# Editing an antibody against ZapA

The target is cell division protein ZapA from Gammaproteobacteria: MSIETVEITILDKVYRIQSPANEQETLKKAAVYLDEKMREIRNASRSLESDRVAVLAALNICHELFERNQQADTAQKIGQALQILTTKIDKALAN

The starting antibody Fv is: VH: QVQLVQSGAEVKKPGASVKVSCKAFGYSFTYSAIHWVRQAPGQGLEWVGWIYIIFDLINYAQKFQGRVTMTRDTSISTAYMELSRLRSDDTAVYYCARIGGSGSRNKIWGQGTMVTVSS VL: DIQMTQSPSSVSASVGDRVTIACRASESIHKALNWYQQRPGKAPQLLIYAAYFLQSGVPSRFSGSGSGTDFTLTINSLQPEDFATYYCQQYYDGDYTFGGGTKLEIK

Everything said here about structures and binding comes from computed predictions, not measurements.

## The heavy and light CDR3 loops

As a result of changing G to L at heavy position 100 (counting sequentially along each chain), predicted affinity holds. The glycine only grazes ZapA's E36, while leucine rests against both E36 and E40. A greasy side chain may gain little between two acids, and the starting antibody remains the best design so far.

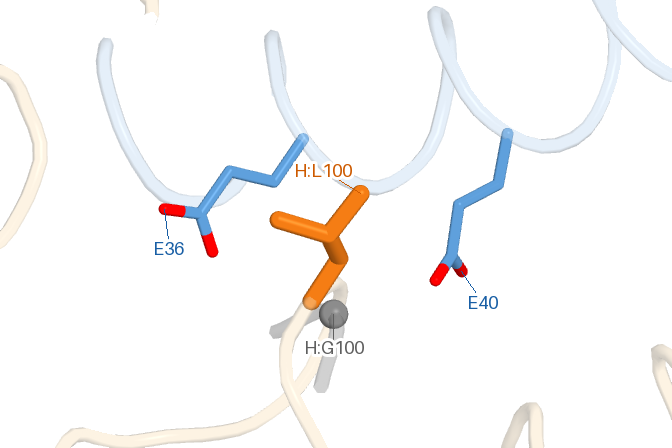
G to L at heavy position 100 beside ZapA's E36 and E40, with the old side chain gray, the new one orange and target residues blue. Throughout, dashed lines are the polar contacts of just the one model drawn; only those that persist from model to model count as bonds in the text.

For K to R at heavy position 107, the prediction shows no departure from the best design so far. Neither basic side chain makes lasting contact with ZapA, and the edit is set aside.

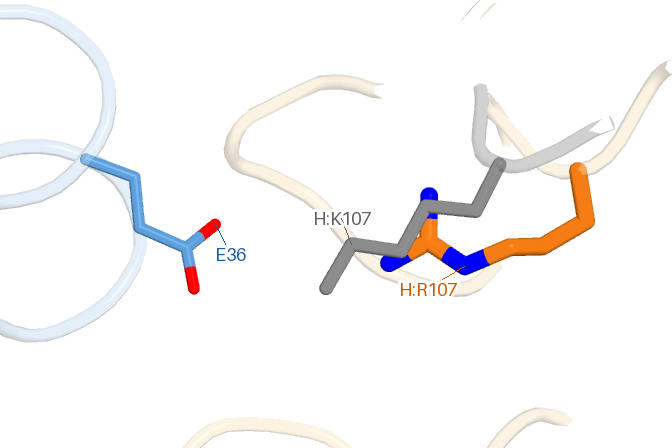
K to R at heavy position 107, with ZapA's E36.

Pair that same K to R edit with G to Y at light position 94, and the computed call is no difference. Where glycine only brushes ZapA's R46, tyrosine lies against R42, N43 and R46, and new hydrogen bonds to N43 form elsewhere. But light D93 loses its salt bridge to ZapA's R46, and light Y49 and A50 leave ZapA's V32. Gains and losses may cancel, and neither edit is kept.

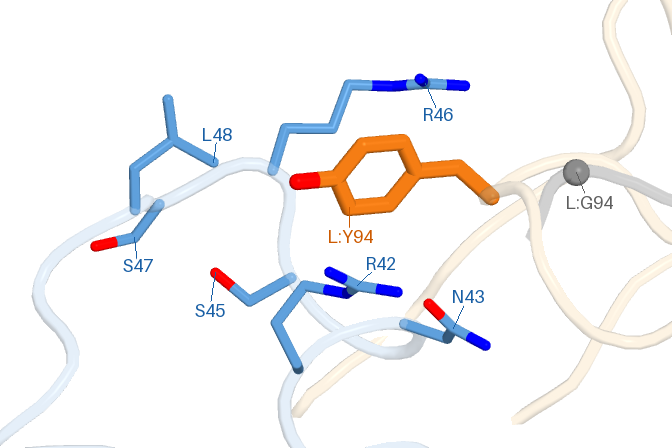
G to Y at light position 94, with ZapA's R42, N43 and R46.

Where S becomes A at heavy position 102 and H becomes S at light position 30, predicted affinity is preserved. Alanine still sits against ZapA's Y33 but loses a backbone hydrogen bond to E36, and the light edit removes a faint contact with ZapA's D12. A new backbone hydrogen bond from heavy Y31 to ZapA's N60 may compensate. The pair is not carried forward.

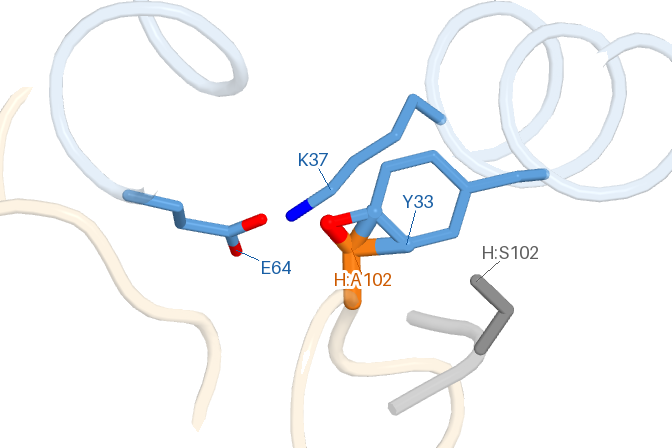
S to A at heavy position 102 near ZapA's Y33, K37 and E64, with the old binder laid onto the new pose.

## The aromatic residues of both chains

Under F to A at heavy position 55 and N to Y at heavy position 59, predicted affinity goes down. The phenylalanine covers ZapA's hydrophobic I41 and L56, while the asparagine hardly reaches N43. Alanine would probably leave that patch uncovered, but the variant cannot be placed reliably on ZapA, and the bulky tyrosine could also be responsible.

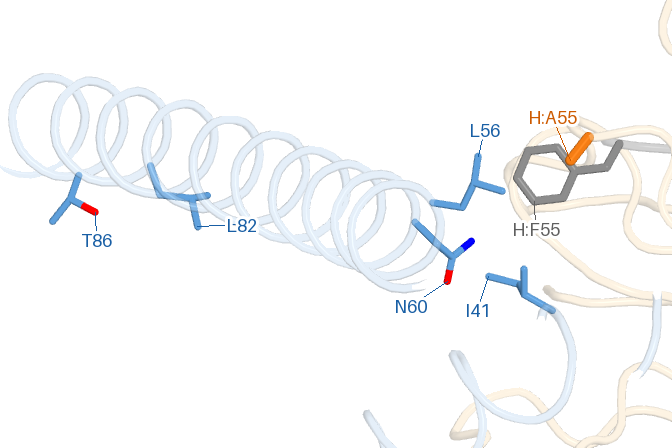
F to A at heavy position 55, with ZapA's I41, L56 and N60.

As a result of W to K at heavy position 50 and Y to R at light position 91, modelled affinity holds. Tryptophan lies across ZapA's E40 and A44, whereas lysine keeps only E40 and hydrogen-bonds to its backbone. Arginine trades the tyrosine's packing and hydrogen bond at ZapA's E36 for a salt bridge to E40. This acidic stretch appears to accept positive charges as an even exchange for the rings, so the best design so far is unchanged.

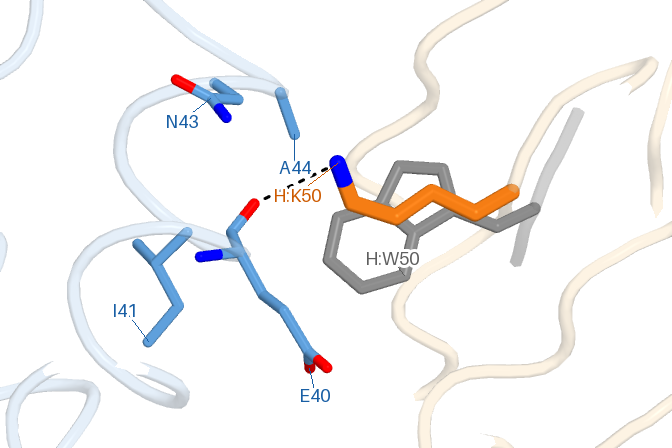
W to K at heavy position 50, with ZapA's E40 and A44.

For Y to T at light position 49 plus Y to R at light position 91, the prediction is again level with the best design so far. Arginine once more pairs with ZapA's E40, while threonine gives up the ring's contact with V32 and only skims E36. Light Y49 looks replaceable in this setting, though neither edit is adopted.

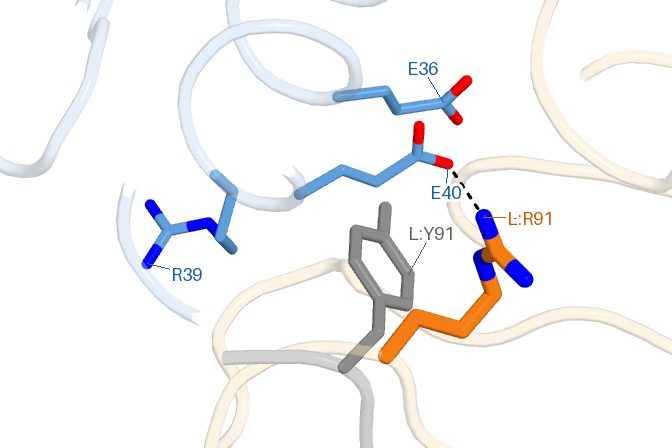
Y to R at light position 91, with ZapA's E36, R39 and E40.

With I to S at heavy position 54 and F to H at light position 53, the computed call is worse. The isoleucine only grazes ZapA's G79 and Q83, but the phenylalanine nestles against K28, K29 and V32. The more polar histidine may suit the valine and the lysines' carbon chains less well. Without a dependable model of this complex, that remains a guess, and either edit could be the cause.

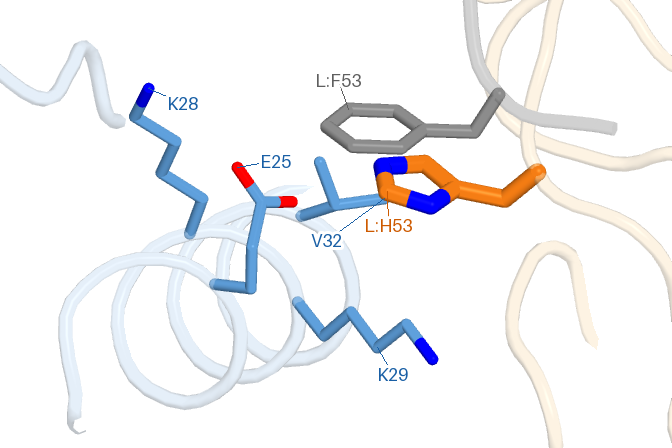
F to H at light position 53, with ZapA's K28, K29 and V32.

Where Y becomes F at both light positions 49 and 92, expected affinity slips. Light Y49 leans on ZapA's V32. Light Y92 lies against ZapA's D12 and R39, hydrogen-bonding to the first and making a backbone hydrogen bond with the second. Each edit removes just a hydroxyl, so a lost bond to D12 is a plausible cause, though the variant's binding mode is uncertain.

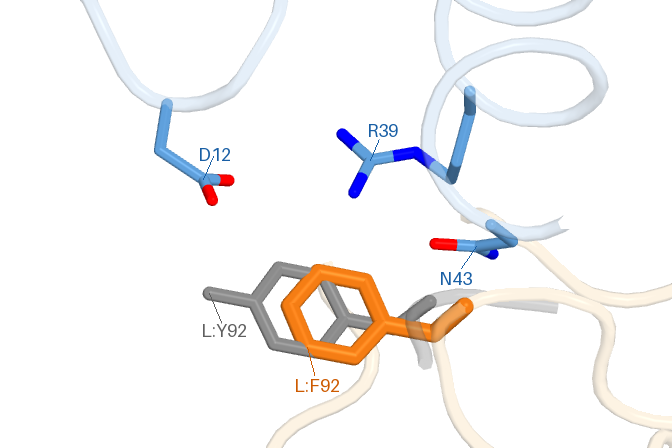
Y to F at light position 92, with ZapA's D12, R39 and N43.

Under S to E at heavy position 102 and Y to R at light position 92, predicted affinity falls. No trustworthy arrangement emerges, but the old contacts suggest two charge conflicts. Glutamate replaces a serine beside ZapA's acidic E36, and arginine replaces a ring that rests on ZapA's basic R39.

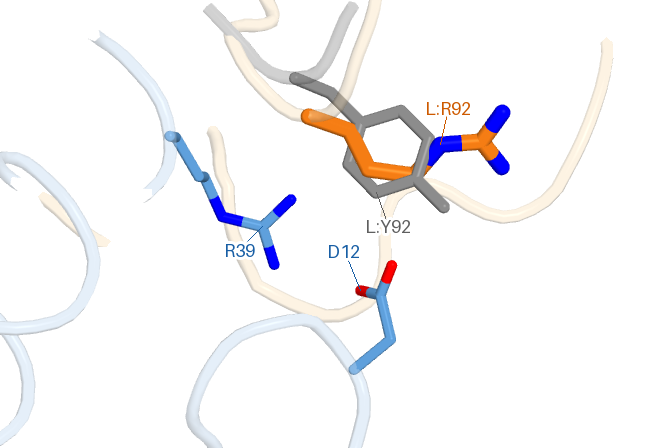
Y to R at light position 92, with ZapA's D12 and R39.

As a result of Y to F at heavy position 52 and D to G at light position 93, computed affinity decreases. The tyrosine touches ZapA's E40 and I41 and hydrogen-bonds to N60, while the aspartate forms a salt bridge with R46. The new contacts are unresolved, but each replacement lacks the polar group for its link, and either loss could matter.

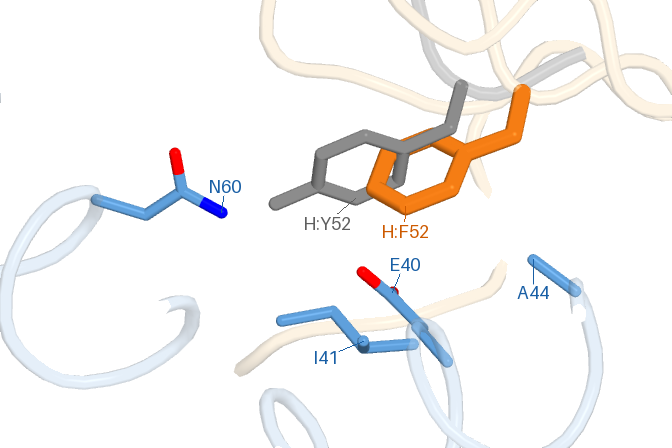
Y to F at heavy position 52, with ZapA's E40, I41 and N60.

For F to R at heavy position 55 with Y to W at light position 92, the prediction is a decline from the best design so far. The model is too uncertain to show why. Arginine would bring charge to ZapA's hydrophobic I41 and L56, and the larger tryptophan may not reproduce tyrosine's fit at D12 and R39. The starting antibody is still the best design so far.

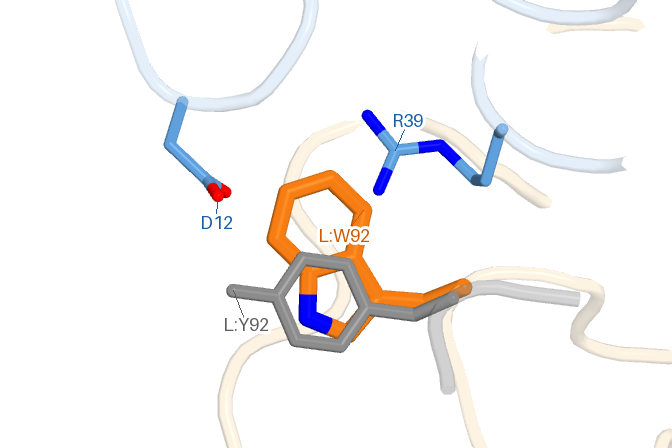
Y to W at light position 92, with ZapA's D12 and R39.

## The heavy chain around ZapA's E40 and N60

With Y to N at heavy position 52 and K to R at heavy position 107, the computed call is better, and both edits are carried forward. Asparagine keeps the hydrogen bond to ZapA's N60 while shedding the ring's contacts with E40 and I41. Heavy I54 now meets ZapA's N60, heavy Y31 reaches ZapA's E67, and heavy S28 moves its hydrogen bond from ZapA's H63 to E67.

The arginine still has no steady partner and makes no difference alone, which points toward the asparagine. A smaller polar residue may let the neighboring loops settle against the helix.

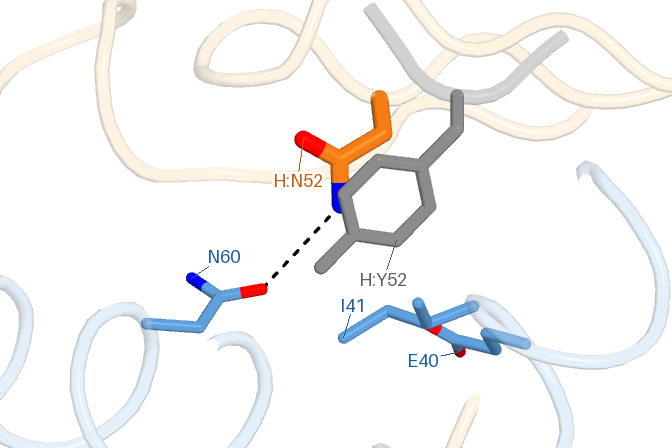
Y to N at heavy position 52, with ZapA's E40, I41 and N60.

Where H becomes K at heavy position 35 and W becomes H at heavy position 50, predicted affinity climbs, and both edits stay. Position 35 loses its faint contact with ZapA's E40, and the new histidine only brushes E40 where tryptophan covers both E40 and A44. Elsewhere, heavy N59 closes onto ZapA's N43 and A44, and light D93 gains a salt bridge to ZapA's R42, although heavy I54 eases away from ZapA's N60 and H63. Less bulk at position 50 may allow this shift, but the variant does not separate the two edits.

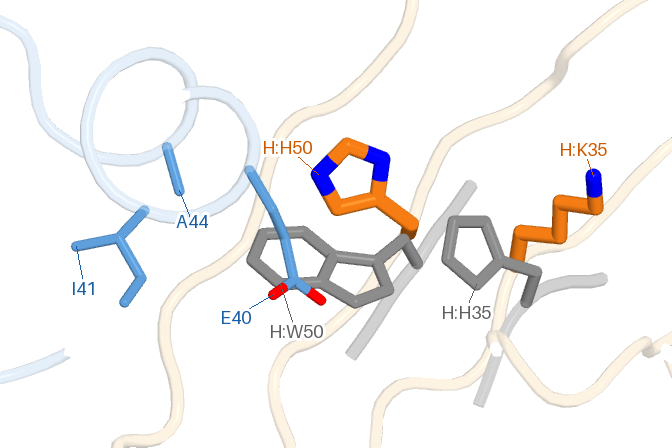
W to H at heavy position 50 and H to K at heavy position 35, with ZapA's E40, I41 and A44.

Under I to E at heavy position 54, predicted affinity goes up, and the edit is kept. Isoleucine scarcely reaches ZapA's N60, whereas glutamate hydrogen-bonds to N60 and H63 and rests against the histidine. Both target residues can donate hydrogen bonds, which likely explains why a carboxylate suits them better than a hydrocarbon, even as heavy F55 loses contact with ZapA's L59.

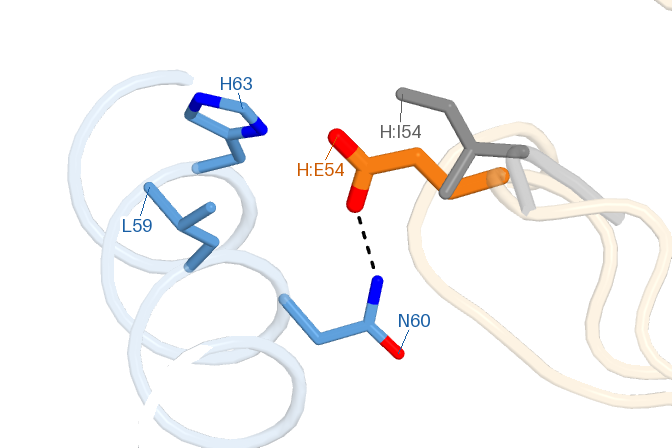
I to E at heavy position 54, with ZapA's L59, N60 and H63.

## The whole interface

The best design overall carries five edits, all in the heavy chain: H to K at 35, W to H at 50, Y to N at 52, I to E at 54 and K to R at 107. It is predicted to bind far better than the start, with moderate confidence in the modelled interface.

Its sequence is: VH: QVQLVQSGAEVKKPGASVKVSCKAFGYSFTYSAIKWVRQAPGQGLEWVGHINIEFDLINYAQKFQGRVTMTRDTSISTAYMELSRLRSDDTAVYYCARIGGSGSRNRIWGQGTMVTVSS VL: DIQMTQSPSSVSASVGDRVTIACRASESIHKALNWYQQRPGKAPQLLIYAAYFLQSGVPSRFSGSGSGTDFTLTINSLQPEDFATYYCQQYYDGDYTFGGGTKLEIK

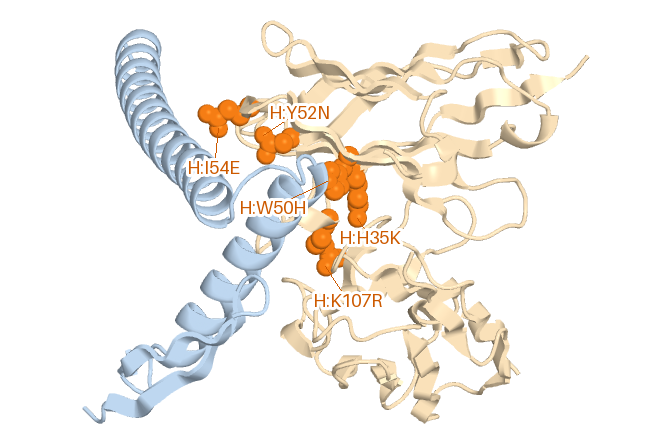
The final complex, with ZapA pale blue, the antibody pale orange and side chains that differ from the start as orange spheres.

On the heavy chain, the predictions favor polar partners for ZapA's N60 and H63: a compact asparagine at 52 and a glutamate at 54. They also favor histidine over tryptophan at 50 when it comes with lysine at 35. Heavy S28 and Y31 extend the interface to ZapA's E67, heavy N59 meets ZapA's N43 and A44, and heavy F55 supplies a hydrophobic ring for ZapA's L56.

On the light chain, they favor keeping the nonpolar ring of F53 against ZapA's K29 and V32, the ring and hydroxyl of Y92 at ZapA's D12 and R39, and the negative charge of D93 opposite ZapA's R46. Every variant that replaces one of these residues or heavy F55 is predicted to be worse, though each carries a second edit, so the individual cases are less certain.

The predictions argue against stripping out those rings and polar links, and probably against placing like charges beside ZapA's E36 or R39. Bulk added simply to touch more of ZapA, as at heavy 100 or light 94, brings no predicted gain.